# Fitting a nanobody to a Rhizobium DUF982 protein

A surface that mixes exposed hydrocarbon with charged groups poses a chemical problem: a binder must cover the nonpolar parts without stripping water from charges it cannot pair. The site on this DUF982 domain-containing protein, from an unclassified Rhizobium, is such a surface. All structures here, and all changes in binding, come from prediction rather than measurement.

Target: MFVSSPVKIRSIAIRFDGSDRWHKAVSVTDLAELLLSRRWPRSSDDAMWRTALVACLASQRSEAKAGKARKAFIKAALRAALIVKADTRVH

Starting nanobody: QVQLVETGGGLVQPGGSLRLSCTASGFTFSNYWMHWVRQAPGKGLEWLSGISSDGSEKFYADSVKGRFTISRDNAKNTLYLQMNSLQPDDTAVYFCAKLGGLELGDSYMYWGQGTQVTVSS

Numbering is sequential along each chain, not by an antibody scheme. At the start, the binder's CDR3 lies against the target's N-terminal loop and the helix bearing D30 and E33. CDR1 touches target L36, CDR2 reaches R42 and W49, and the framework meets F2, V54, L57 and R61. Each round alters the working design, the best binder so far, and is judged against it. Substitutions always refer to the binder.

## Round 1: S53->R

S53 in CDR2 has no stable contact with the target. Replacing it with arginine is predicted to be beneficial, and R53 enters the working design.

The arginine hydrogen-bonds to the backbone of target L36 and lies against R38. These gains apparently outweigh both the closeness of two positive charges and a lost contact between binder Q113 and target F2.

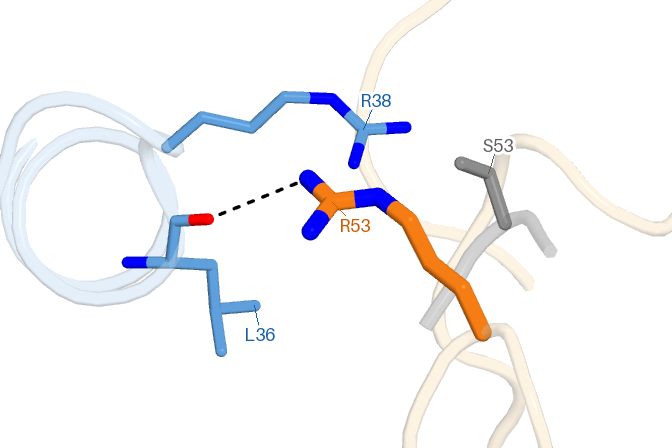
S53->R beside target L36 and R38, with the old side chain gray, the new one orange and target residues blue. Each close-up shows one of several predicted models, with close polar atoms joined by dashes; the text goes by what most predictions agree on, which may be fewer bonds.

## Round 2: R53->S/G101->D/L102->R/L104->Y

R53, which touches target L36 and R38, reverts to serine. The other substitutions fall on CDR3 residues without steady contacts in the current model. The predicted effect is strongly negative, and the set is dropped. No reliable pose emerges, so contacts cannot explain the loss.

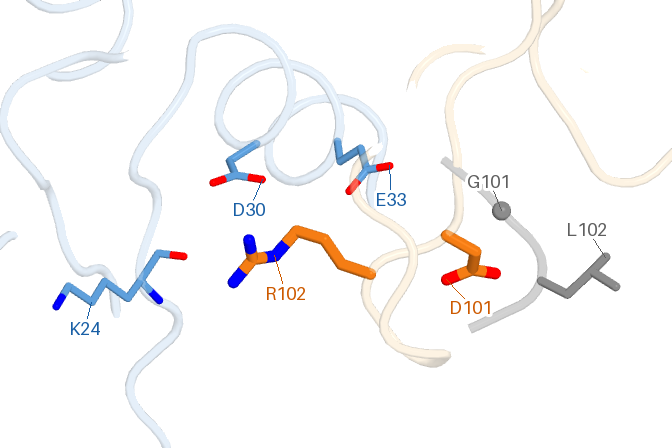
L102->R and G101->D laid onto the earlier pose, near target K24, D30 and E33.

## Round 3: K58->T/S107->H

K58 in CDR2 has no regular partner, while S107 in CDR3 hydrogen-bonds to target D30. Threonine and histidine in their places are predicted to be neutral, and neither is kept.

T58 only grazes target R50. H107 preserves the bond to D30 and adds some packing, which suggests that it largely repeats the role of serine.

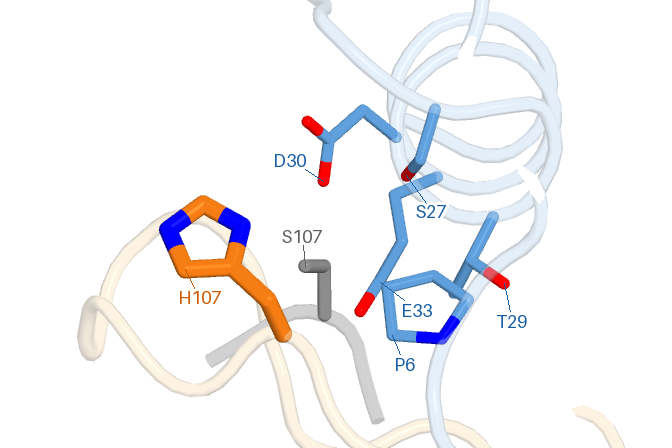
S107->H among target P6, T29, D30 and E33.

## Round 4: R53->S/K58->T/G101->D/L102->F

Of these four positions, only R53 consistently engages the target, at L36 and R38. The variant is inferior by the score and is set aside.

F102 settles against target H23, K24, D30, E33 and L34, but S53 holds nothing. D101 makes a backbone hydrogen bond to target E33 while bringing like charges together. The missing arginine is a likely cost, given round 1.

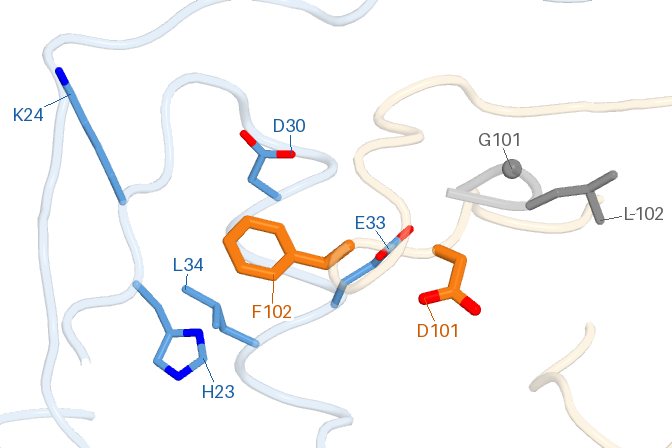
L102->F and G101->D near target H23, K24, D30, E33 and L34, with the old binder laid onto the new pose.

## Round 5: S107->H

S107, the hydrogen-bond partner of target D30, now becomes histidine alone. The predicted effect is negligible, so serine stays.

H107 again bonds to D30 and rests against it, while binder G100 loses its backbone bond to target E33. Either serine or histidine seems able to satisfy D30.

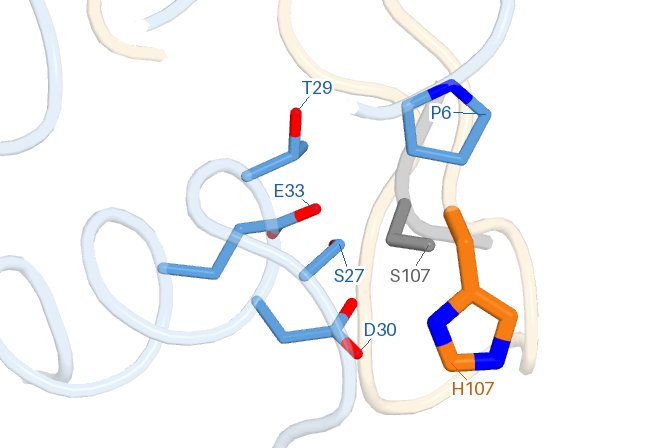
S107->H with target P6, S27, T29, D30 and E33.

## Round 6: W33->R/F59->W

W33 in CDR1 covers target L36, and F59 in CDR2 leans on target W49 and R50. Changing them to arginine and tryptophan is predicted to be severely deleterious, and both are rejected.

The complex cannot be modelled with confidence. A charge against leucine or an oversized ring at 59 could be responsible.

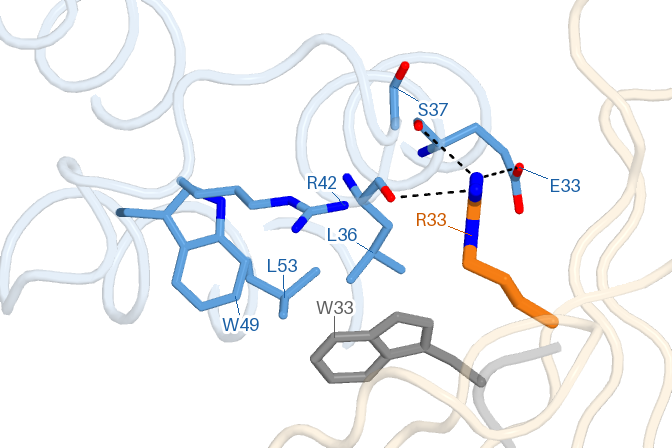
W33->R amid target E33, L36, R42 and W49.

## Round 7: F59->L/G101->D

F59, against target W49 and R50, becomes leucine, and the unengaged G101 becomes aspartate. The predicted effect is positive, and both substitutions are carried forward.

L59 keeps those neighbours and adds target L53, while framework W111 and Q113 gain contacts with target S4 and F2. D101 finds no steady partner. A branched side chain may fit this helix better than a flat ring, although the leucine is not tested alone.

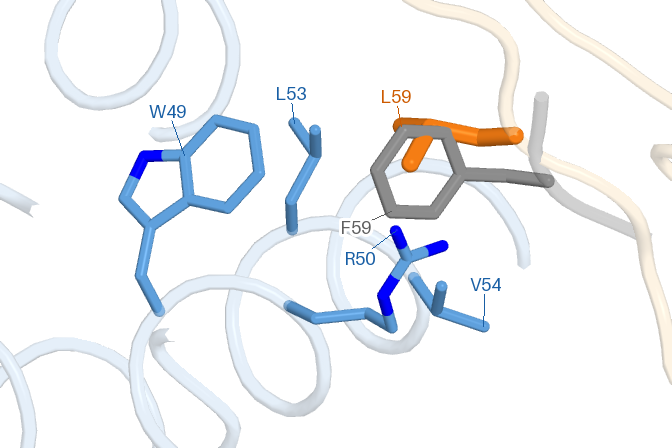
F59->L against target W49, R50, L53 and V54.

## Round 8: E57->W/L99->H/E103->S/S107->D

E57 in CDR2 and E103 in CDR3 form salt bridges with target R42 and R21, respectively. L99 in CDR3 sits against target T29, A32 and E33, and S107 bonds to D30. With all four replaced, the variant is far inferior by the score and is discarded.

There is no dependable pose to inspect. Plausible costs include the removal of both salt bridges and repulsion between D107 and target D30.

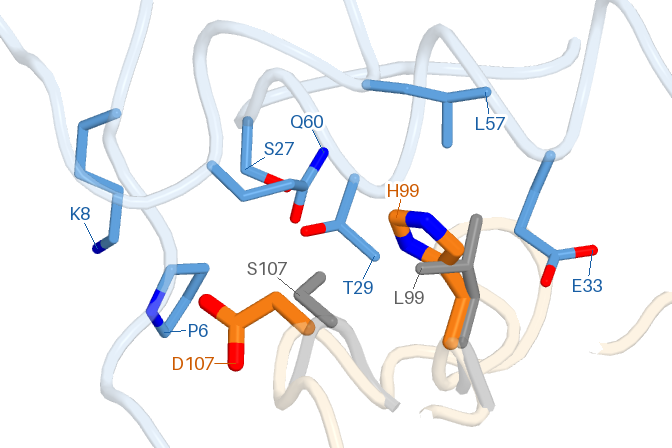
L99->H and S107->D laid onto the earlier pose, near target P6, T29, E33 and L57.

## Round 9: L102->W/Y108->F

In the working design, L102 now contacts target D30, E33 and L34, while Y108, further along CDR3, covers target V3 and P6. Enlarging the first and removing the hydroxyl of the second has a negative predicted effect, and neither change survives.

F108 retains its contacts. W102 reaches target H23 and K24 but leaves L34, and binder S107 loses its bond to D30. The indole may be too bulky here.

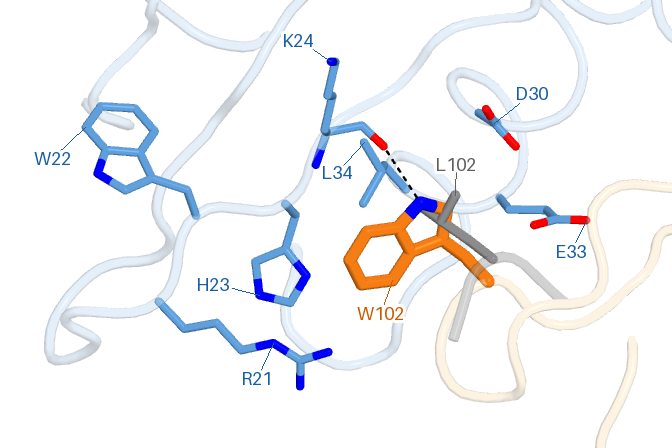
L102->W beside target H23, K24, D30, E33 and L34.

## Round 10: E103->Y/Y110->W

E103 pairs with target R21, and Y110 at the end of CDR3 touches target V3. With tyrosine and tryptophan there, the variant is about level by the score, leaving the working design unchanged.

Y103 merely brushes target R21 and R39, and W110 moves to target M1. The salt bridge appears dispensable in this combination.

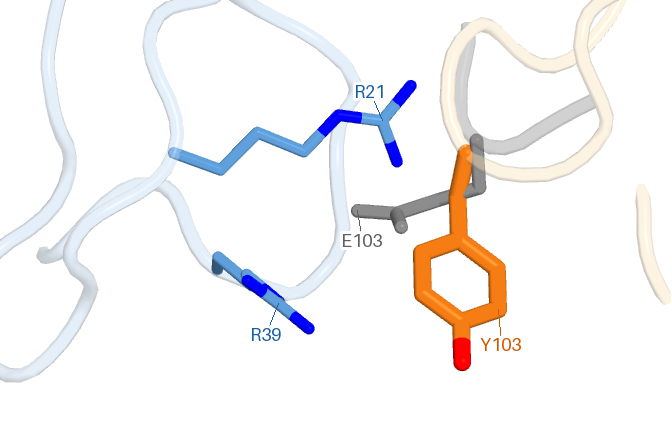
E103->Y near target R21 and R39, with the old binder laid onto the new pose.

## Round 11: L99->G

Glycine removes the side chain that lies against target T29, A32 and E33. This single substitution is predicted to be highly deleterious, so leucine remains.

G99 hardly reaches E33, and binder R53 loses its bond to the target L36 backbone. Leucine probably fills space against the helix and helps seat the neighbouring loops.

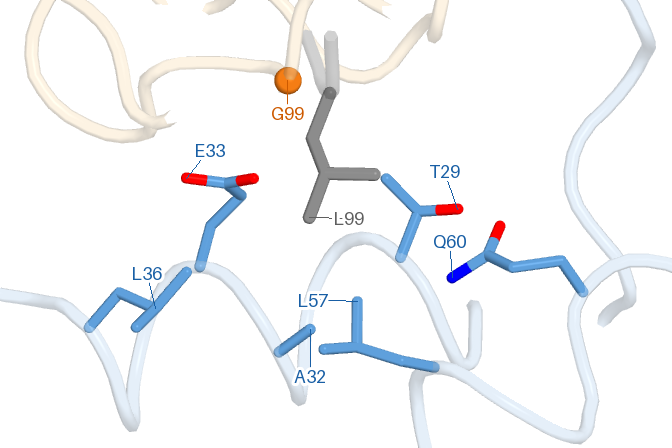
L99->G facing target T29, A32, E33 and L36.

## Round 12: S107->M/Y108->L/M109->V/Y110->R

This stretch of CDR3 bonds to target D30 and covers V3, P6 and Q60. Rewriting it has a large negative predicted effect, and the original stretch is retained.

The new residues make glancing contacts at most, and the backbone hydrogen bond between framework W111 and target F2 disappears. The segment seems to hold the target's N-terminal loop in place, though no single substitution can be blamed.

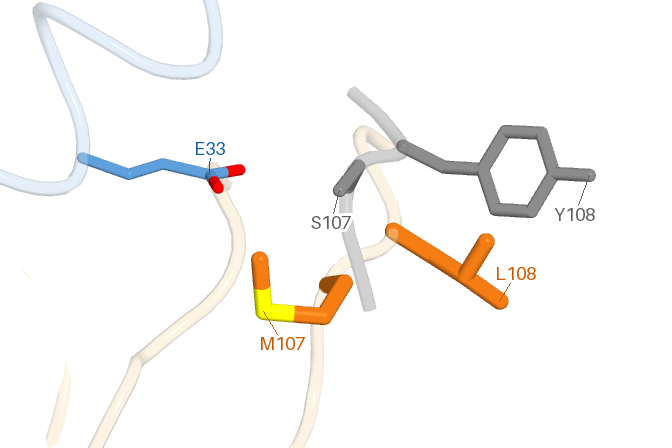
Y108->L and S107->M near target E33, with the old binder laid onto the new pose.

## Round 13: W33->F/K58->I/S107->P/Y108->R

W33 spans target L36 and W49, K58 skims R50, S107 bonds to D30, and Y108 covers V3 and P6. The substituted binder is markedly inferior by the score and goes no further.

I58 gains a backbone hydrogen bond to target R50, but F33 loses W49 and R108 loses P6. Proline has no donor to offer D30. These losses probably add up.

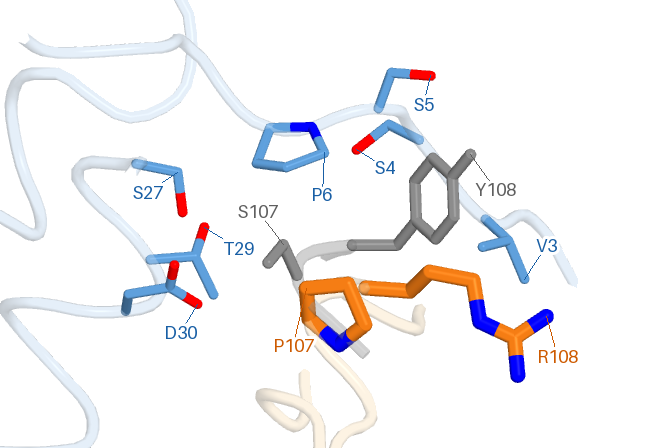
Y108->R and S107->P beside target V3, P6, T29 and D30.

## Round 14: W33->I/G100->H

Isoleucine replaces the ring lying on target L36 and W49, and histidine replaces a CDR3 glycine in faint contact with target E33. The predicted effect is sharply negative, and the pair is dropped.

No convincing pose is found. Lost aromatic surface and crowding at position 100 are both possible causes.

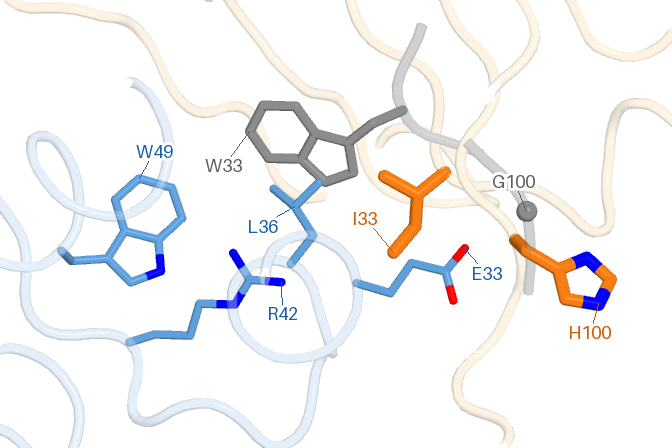
W33->I and G100->H with target E33, L36, R42 and W49.

## Round 15: L99->Y/Y110->G

L99, against target T29, A32 and E33, grows to tyrosine, while Y110, against target V3, shrinks to glycine. The combination is predicted to be deleterious and is not adopted.

The binder shifts. Y99 contacts target A32, L36, L53 and L57 and bonds to the L53 backbone, but binder H35 leaves L57 and binder L102 leaves D30 and L34. The larger ring may win its contacts at its neighbours' expense, though losing Y110 could also matter.

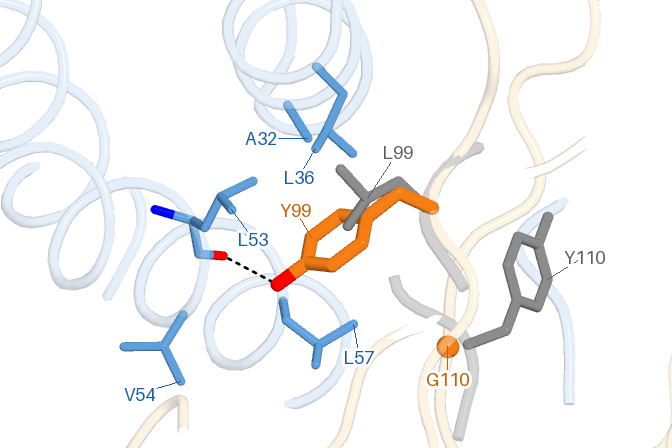
L99->Y and Y110->G near target A32, L36, L53 and L57, with the old binder laid onto the new pose.

## Round 16: L99->F/G100->E/L102->I/S107->T

All four original residues face the target helix running from T29 to L34, G100 only lightly. By the score their replacement is greatly inferior, and the working design stands.

With no trustworthy pose, the cause is uncertain. E100 might repel target E33, and F99 might crowd the helix.

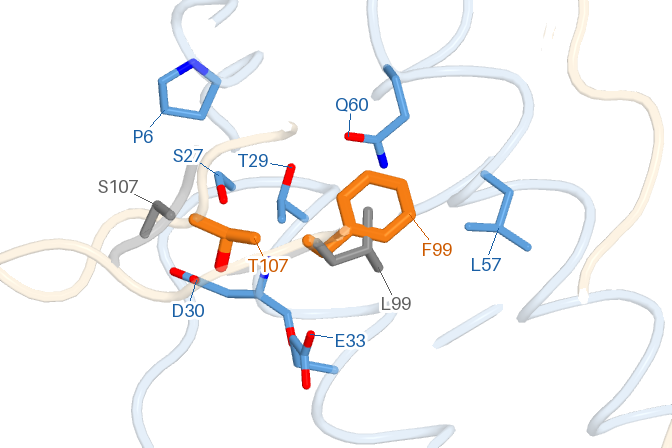
S107->T and L99->F laid onto the earlier pose, near target T29, D30, E33 and L57.

## Round 17: S107->I/Y108->H

Isoleucine replaces the hydrogen-bond partner of target D30, and histidine replaces the ring over target V3 and P6. The predicted effect is negative, so neither is retained.

Both new residues only graze target E33. A new salt bridge between binder E57 and target R50 apparently fails to make up for the lost contacts.

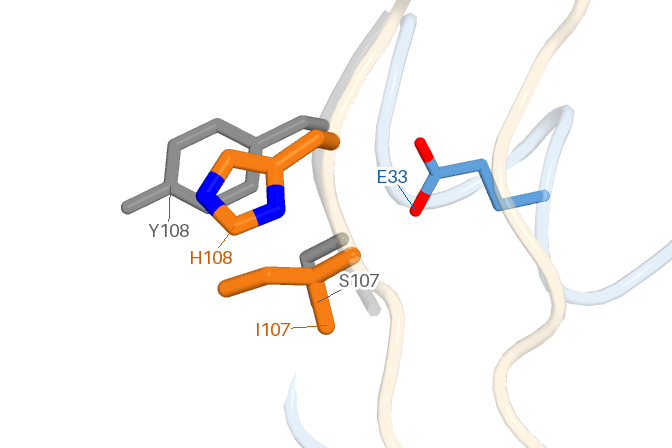
Y108->H and S107->I near target E33, with the old binder laid onto the new pose.

## Round 18: E57->Y/L102->F/E103->Y/S107->H

E57 and E103 pair with target R42 and R21, L102 lies on D30, E33 and L34, and S107 bonds to D30. Placing rings at all four positions is predicted to be strongly beneficial, and the variant becomes the working design.

Y57 rests on target W49 and hydrogen-bonds to R50. F102 covers target H23, K24, D30 and L34, while Y103 spreads over F16, H23, L34, S37 and R39. H107 keeps the bond to D30. Burying this surface probably repays the loss of two salt bridges and the approach of binder D106 to the like-charged target E33.

H107 is neutral alone, and F102 and Y103 each appear earlier in variants that bring no gain. The adjacent rings may cooperate, or Y57 may contribute heavily, but no variant separates these explanations.

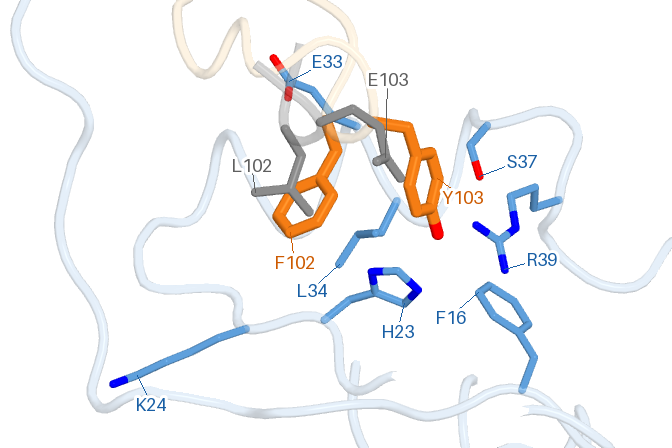
L102->F and E103->Y against target F16, H23, K24, L34, S37 and R39.

## What the target asks of a binder

The best design overall carries S53->R/E57->Y/F59->L/G101->D/L102->F/E103->Y/S107->H. It is far superior to the start by the score, and its interface is modelled with confidence.

Final nanobody: QVQLVETGGGLVQPGGSLRLSCTASGFTFSNYWMHWVRQAPGKGLEWLSGISRDGSYKLYADSVKGRFTISRDNAKNTLYLQMNSLQPDDTAVYFCAKLGDFYLGDHYMYWGQGTQVTVSS

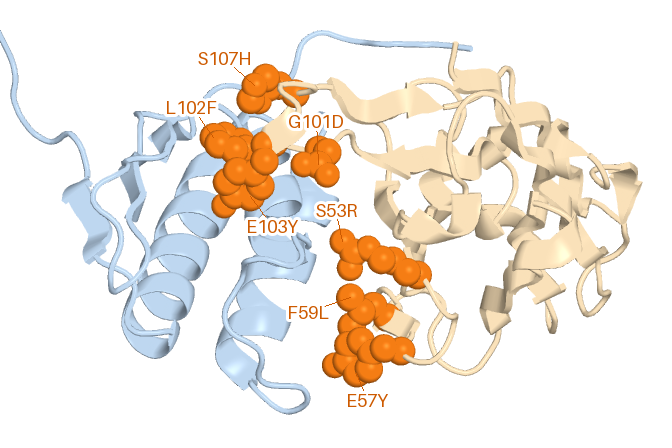
The final complex, with the target pale blue, the binder pale orange and side chains that differ from the start as orange spheres.

The predictions favor leucine at binder position 99, against target A32 and E33, and arginine at 53, reaching the target L36 backbone. Single substitutions support both. Position 107 accepts serine or histidine, each bonding to target D30.

On the weaker evidence of combined substitutions, they favor binder W33, Y57 and L59 around target L36, W49, R50 and L53, and binder F102 and Y103 over the patch around target H23 and L34. They also favor keeping binder Y108 on the target's N-terminal loop, along with the backbone bond from W111.

The changes to avoid are emptying position 99 and, less certainly, putting a ring there, replacing W33, adding a side chain at 100 or giving up the bond to target D30. Salt bridges appear negotiable: the predicted preference is for close-fitting nonpolar and aromatic surface, secured by well-placed hydrogen bonds.